Side-chain replacements in a minibinder designed against YybR

The target was YybR, a putative helix-turn-helix (HTH) transcriptional regulator from Actinomycetes. The sequence used may represent only one domain of the protein.

Target sequence: MLVLAALTESDYRFNALRRRVDGVSERMLAQTLQTLERDGLIVRTVLETIPPKVEYSLTPLGREVGSRLTDLIELIEGSMPAVLEARAEHDAR

The site was mostly helical. It took in the target's N-terminus, the stretch from G23 to L41, and the helical surface from V65 to R87, and it offered a mixture of aliphatic and charged side chains. The binder was a helical miniprotein of 89 residues.

Starting design: MTFEEFYDEFFERNRGKSAREKLREMAREVRRILPENPRAAEAAAAFIEEMAREVSPDEPPSSSRGELFLTIGFSILAYVFFFYQRYNQ

Predicted structure:
Amino acid sequence: MLVLAALTESDYRFNALRRRVDGVSERMLAQTLQTLERDGLIVRTVLETIPPKVEYSLTPLGREVGSRLTDLIELIEGSMPAVLEARAEHDAR
Amino acid sequence: MTFEEFYDEFFERNRGKSAREKLREMAREVRRILPENPRAAEAAAAFIEEMAREVSPDEPPSSSRGELFLTIGFSILAYVFFFYQRYNQ
Repeated sequence: MLVLAALTESDYRFNALRRRVDGVSERMLAQTLQTLERDGLIVRTVLETIPPKVEYSLTPLGREVGSRLTDLIELIEGSMPAVLEARAEHDAR
Repeated sequence: MTFEEFYDEFFERNRGKSAREKLREMAREVRRILPENPRAAEAAAAFIEEMAREVSPDEPPSSSRGELFLTIGFSILAYVFFFYQRYNQ
């Protein structure tokens, strides 16, 4: 769901980004990208004019923010293996 | 309940609040959604509360700074919502 975290992984076109941040409507994603572009966190780049190909990428500021969000995601995801491992050890007794 | 229904209820319930107040309400929702995983709930809520402390008390939600922080806060809240569904099937 975190657009900035996804863009830390790779540059994305709109539909690829929508698939990566599953569960977000097209309208909400478009509004989010507009806000991020206006605030200088992402850049919209036209790769080709015919047919138009557009990519979204992070600015230096956007990469700093995205890195912090990625750290948060990793902390949240990382807490569950320890809980599950403790349960498995307890139940094995 | 879908995320869109949750989103609509949250916005309606918090109409007229400042950006800081809305961020604090988001942190409360994070803690409410993940009561069985307090480490994850606290990490996400603390991140949002730290952003709330960085926002001026009177910062309107419509300002560029307010919109940015609210967008980040909602992204975290949405992630937590879908994380919860992932672990509840």

All structures and outcomes reported here came from computation, and no affinity was measured. A script chose the replacements. Each mutant was made from, and compared with, the best design at that point, called the incumbent. The first incumbent was the starting design, which could not be placed reliably on the target. Replacements always refer to binder residues.

(1) R86→K exchanged one positive side chain for another in helix 4 of the binder. With the starting complex unresolved, R86 had no known partner. The replacement was predicted to be harmless but brought no gain, and it was not kept. The binding mode remained uncertain, so so conservative a change had apparently supplied no new anchor.

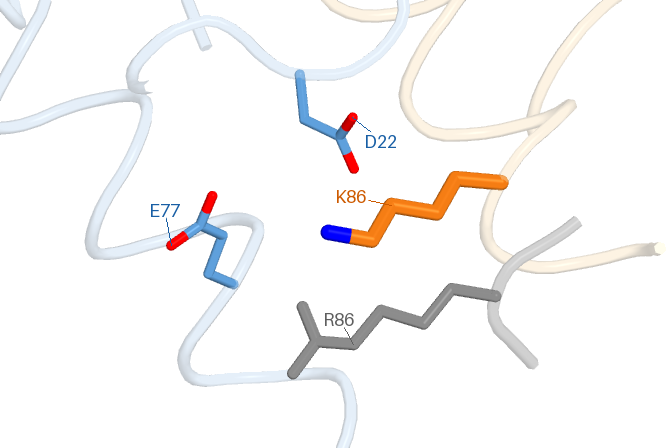
R86→K near target D22 and E77, with the old side chain in gray, the new one in orange and target residues in blue. Only one of the repeated predictions is pictured each time, with dashes for its possible hydrogen bonds; a bond that most other predictions lack is treated as absent in the text.

(2) F47→E put an acid in place of an aromatic ring in helix 3, where no contacts could yet be assigned. The mutant ranked about level with the incumbent and was set aside. In its model, E47 formed a salt bridge with target R68 and lay against target L72. The charge pairing was chemically sensible but did not amount to a predicted gain.

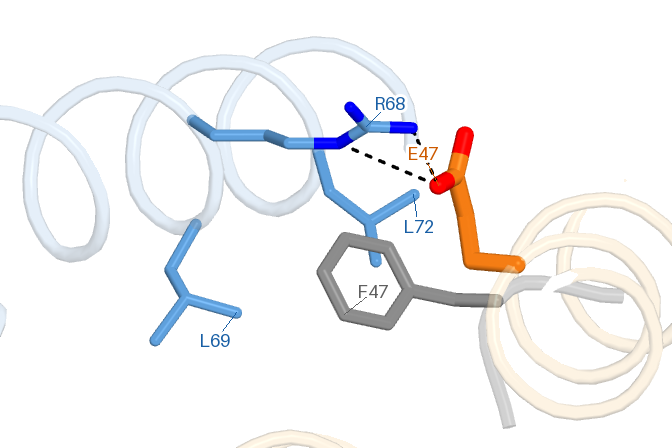
F47→E, shown with target R68, L69 and L72.

(3) F83→L substituted a smaller, aliphatic side chain for a ring in helix 4 whose partners were likewise unknown. No change in binding was predicted, and F83 stayed. The mutant also lacked a dependable placement, so the comparison said little about what the ring might do in a settled interface.

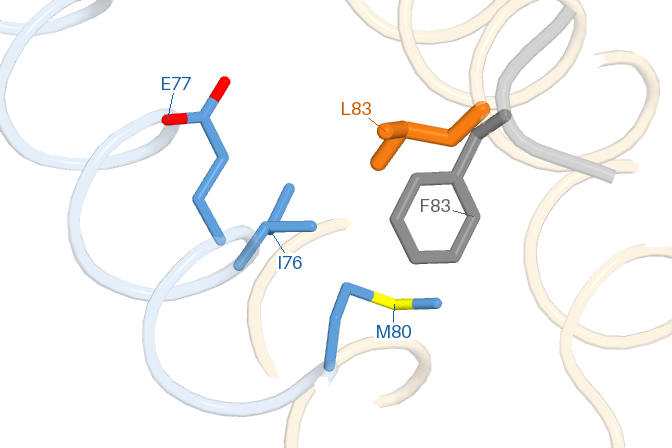
F83→L beside target I76, E77 and M80.

(4) S64→D introduced a negative charge early in helix 4, at a serine with no established contact. The result was neither a predicted gain nor a predicted loss, and the incumbent stood. The complex was still poorly defined, and no partner could be identified for the aspartate.

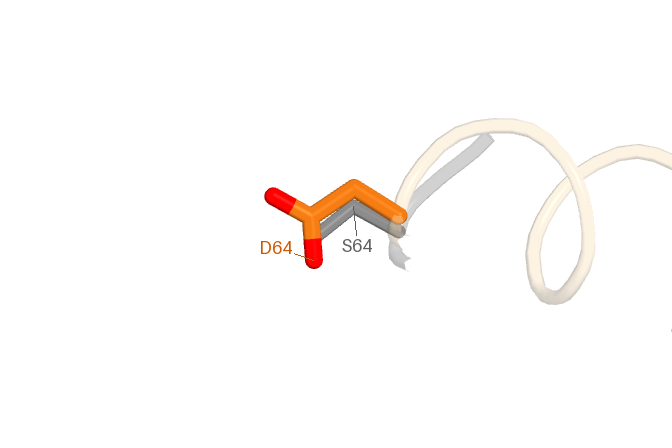
S64→D, with the old binder laid onto the new pose and no target residue near enough to be drawn.

(5) F47→L + R86→Y removed a ring from helix 3 and added one to helix 4 at the expense of a positive charge. Neither original residue had a defined contact. This mutant was expected to be a weaker binder and was rejected. It had no trustworthy binding mode, so contacts could not explain the loss, nor could the two replacements be separated.

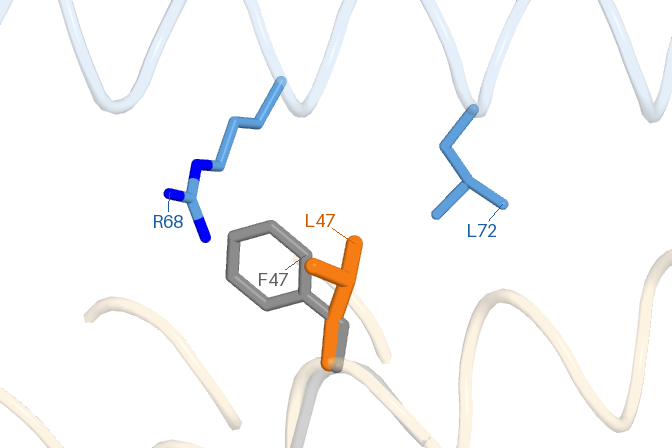
F47→L near target R68 and L72, with the old binder laid onto the new pose.

(6) F82→Q turned a hydrophobic position in helix 4, also without assigned partners, into a polar one. The ranking was essentially unchanged, and the replacement was dropped. The binder's placement stayed unresolved, leaving no evidence that either side chain was preferred.

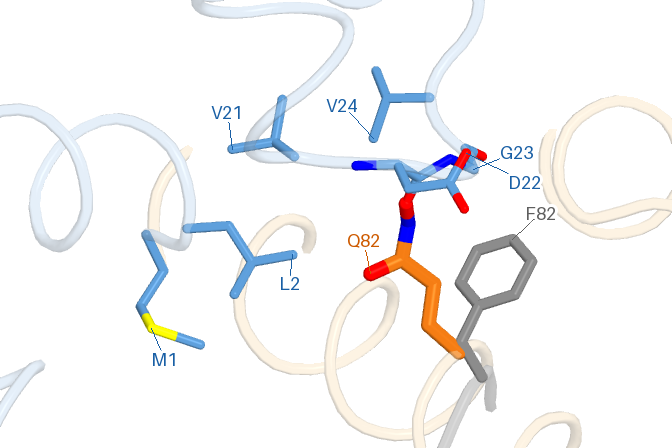
F82→Q, shown with target M1, L2 and V21 to V24.

(7) S75→Q lengthened a small polar side chain in the middle of helix 4. The serine had no contacts that could be trusted. The mutant ranked higher and became the incumbent. The binder now took up a defined position, in which Q75 hydrogen-bonded to the backbone of target V3 and L4 and rested against target L4 and T32. Glutamine probably reached main-chain groups that serine was too short to engage. Such hydrogen bonds demand a particular geometry and may have fixed the register of the helix on the target.

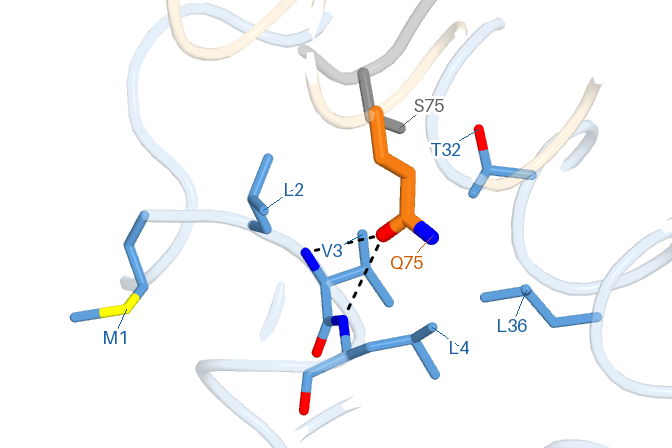
S75→Q among target M1 to L4, T32 and L36.

(8) F3→Y added a hydroxyl to a helix 1 ring that lay against target M28. A predicted gain followed, and the replacement was carried forward. Y3 retained M28 and also reached target V24. Elsewhere, binder E36 met target V83, A44 met target L72, and E50 formed a salt bridge with target R68. Binder R39, A43 and F47 lost their contacts with target S79, L75 and L72, respectively. The benefit may therefore have come from a reseating of the binder as well as from broader packing by the tyrosine.

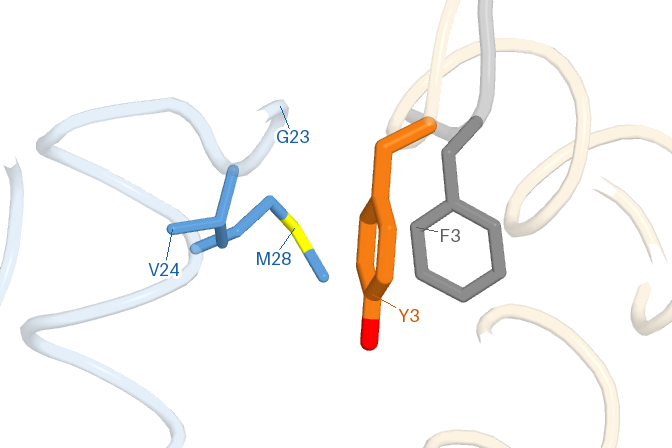
F3→Y next to target G23, V24 and M28.

(9) E36→D shortened an acidic residue in the loop before helix 3. The glutamate had touched target V83 and formed a salt bridge with target R87. The replacement was predicted to be harmless, though without benefit, and E36 was retained. D36 kept the salt bridge but no longer reached V83, which suggested that the extra packing counted for little.

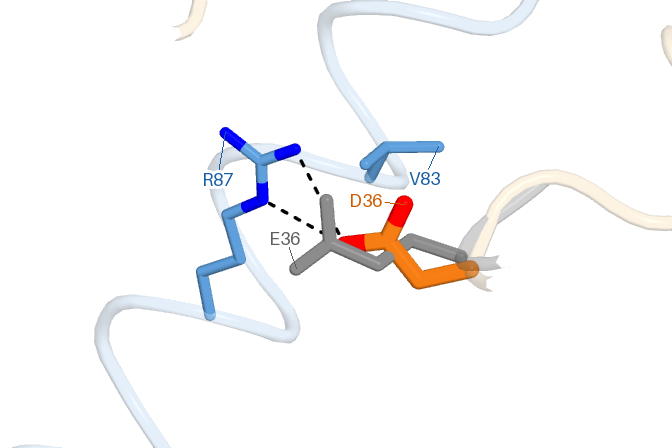
E36→D, shown with target V83 and R87.

(10) F47→E was tested again, now in an incumbent whose F47 ring lay against target R68 and L69. This time the replacement was predicted to be harmful, and it was discarded. E47 again formed a salt bridge with R68, but the packing on L69 was gone. The ring probably served better because it covered both a leucine and the arginine's aliphatic stem, while binder E50 already offered that arginine a countercharge. The neutral result in mutant 2 may simply have reflected a parent with no settled interface to lose.

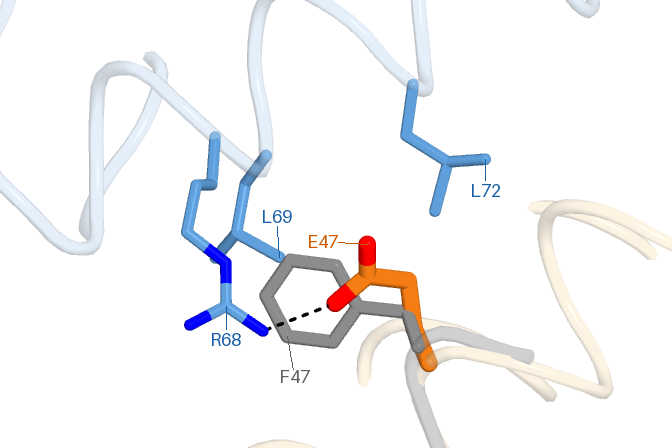
F47→E in the later background, with target R68, L69 and L72.

(11) L34→M placed a more flexible hydrophobic side chain in the loop before helix 3, where leucine had made no consistent contact with the target. The mutant was expected to be a stronger binder and took over as the incumbent. M34 had no persistent target partner either, so the contacts did not explain the gain. An indirect effect on the loop or on the binder's own packing was possible.

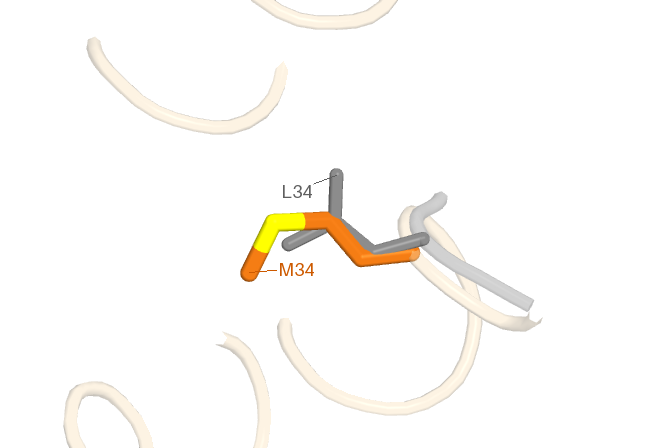
L34→M, with no target residue close enough to be drawn.

(12) A44→Q + L68→K made two nonpolar interface positions polar. A44, in helix 3, had sat against target L72, and L68, in helix 4, against target D39 and L41. The outcome was a large predicted loss, and neither replacement was kept. Q44 hydrogen-bonded to the backbone of target L72 and touched target L72 and I76. K68 kept the leucine's neighbors and made a hydrogen bond from its own backbone to D39. Binder M34, A40 and F47 picked up contacts with target I76, L75 and L72, respectively, while binder I76 lost target L72. The added contacts thus gave no hint of the loss. A bulkier polar group against L72, or a charge beside L41, may have been costly to bury, but neither replacement was tested alone.

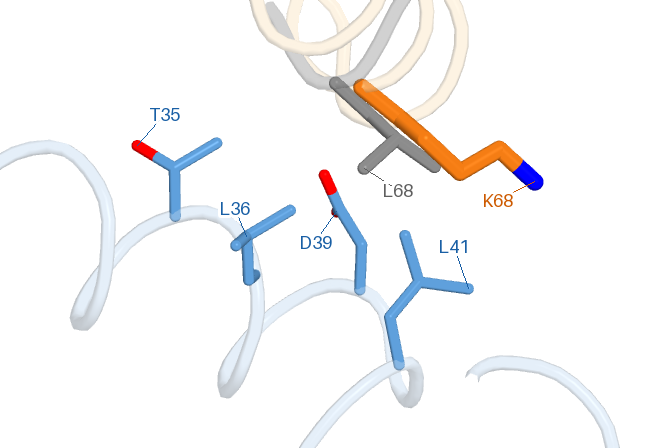
L68→K, shown with target T35, L36, D39 and L41.

(13) Q89→L made the binder's last residue hydrophobic. The glutamine had no lasting contact with the target. The mutant ranked alongside the incumbent, which stayed in place. L89 did lean on target M80 and R87, but packing by a probably mobile chain end appeared to add little.

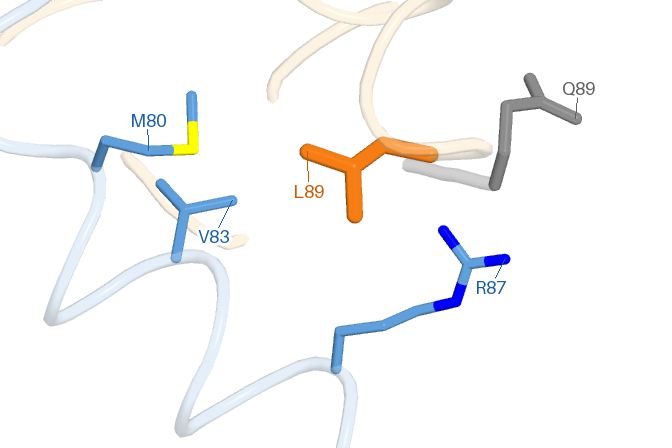
Q89→L near target M80, V83 and R87, with the old binder laid onto the new pose.

(14) Y87→L removed a ring at the end of helix 4 that had covered target M80 and L84. Predicted binding was about the same, and the tyrosine was kept. L87 held on to M80, lost L84, and hydrogen-bonded through its backbone to target R87. A nonpolar side chain on M80 seemed sufficient at this edge of the interface.

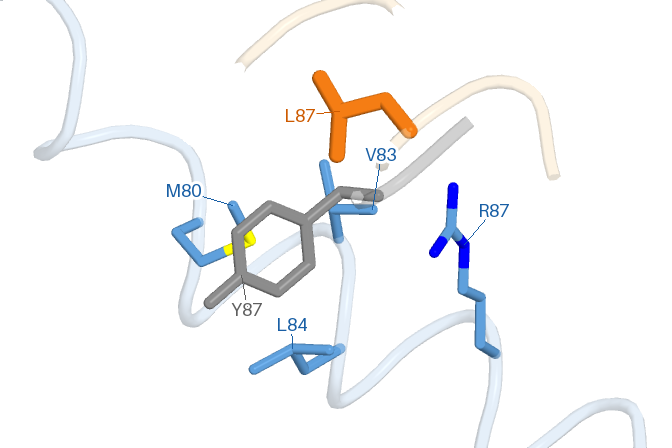
Y87→L beside target M80, V83, L84 and R87.

(15) N37→D + V80→I combined a new loop charge with a slightly larger side chain in helix 4. N37 had hydrogen-bonded to target S79, and V80 had only grazed target I76. Together the replacements were predicted to be helpful, and both entered the incumbent. D37 preserved the hydrogen bond, and I80 made fuller contact with target I76. Binder M34 also reached that isoleucine and A40 met target L75, while binder I76 lost target L72. Tighter enclosure of target I76 was a plausible cause, as was carboxylate being a better acceptor for S79, but the credit could not be divided.

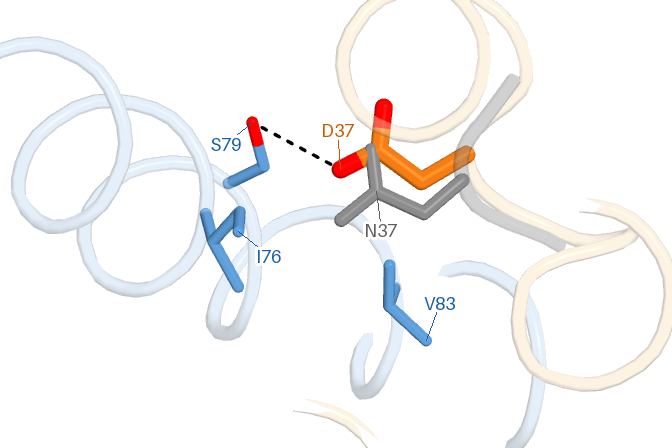
N37→D, shown with target I76, S79 and V83.

(16) E67→P + I80→V put a proline into helix 4 and restored the earlier valine. E67 had formed a salt bridge with target R38, and I80 had rested on target I76. The pair produced no appreciable predicted gain or loss and was not adopted. P67 merely brushed target T35, and V80 scarcely reached target I76. Binder S64 lost its hydrogen bond to target D39, whereas binder I72 and I76 gained contacts with target L69 and L72, respectively. That packing may have offset the losses. The result suggested that the R38 salt bridge was dispensable, and it cautioned against attributing the previous gain to I80 alone.

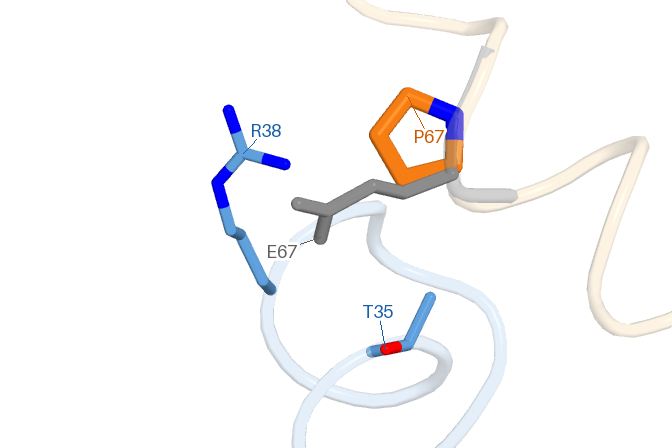
E67→P near target T35 and R38.

The best design overall was mutant 15, which carried F3→Y + L34→M + N37→D + S75→Q + V80→I. It ranked far higher than the starting design, and its interface was predicted with confidence.

Final design: MTYEEFYDEFFERNRGKSAREKLREMAREVRRIMPEDPRAAEAAAAFIEEMAREVSPDEPPSSSRGELFLTIGFQILAYIFFFYQRYNQ

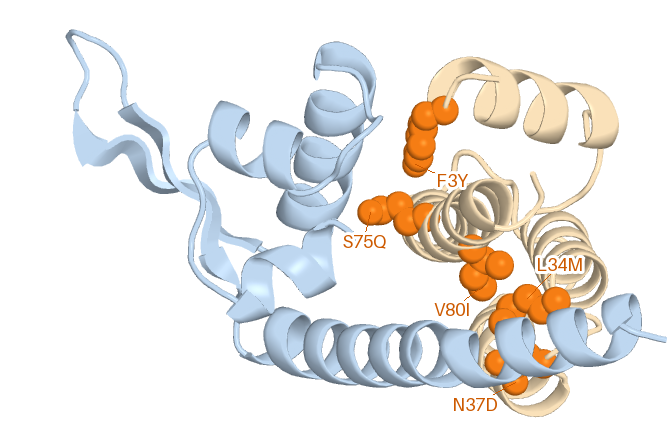
The final complex, with the target in pale blue, the binder in pale orange and side chains that differ from the starting design as orange spheres.

For this target, the predictions favored a largely hydrophobic helical face with a polar anchor. That anchor was a glutamine at binder position 75, long enough to hydrogen-bond to the target's N-terminal backbone at V3. Further along helix 4, Y79, I80, F83, Y84 and Y87 covered the target surface around I73, I76, E77, M80 and L84, although most were not tested individually in a defined complex. In helix 1, tyrosine was preferred to phenylalanine at position 3, against target V24 and M28. In helix 3, the predictions favored keeping the ring at position 47 over target R68 and L69. Methionine at 34 was favored for unclear reasons, and aspartate at 37 and isoleucine at 80 were supported only as a pair.

Binder E4, E36, E50 and E67 paired with target R27, R87, R68 and R38, respectively, but the rim was forgiving where tested, and changes at binder positions 36, 87 and 89 made little predicted difference. The predictions argued against trading the F47 ring for a salt bridge, and against jointly replacing the small A44 and the hydrophobic L68 with long polar side chains, even when new hydrogen bonds appeared.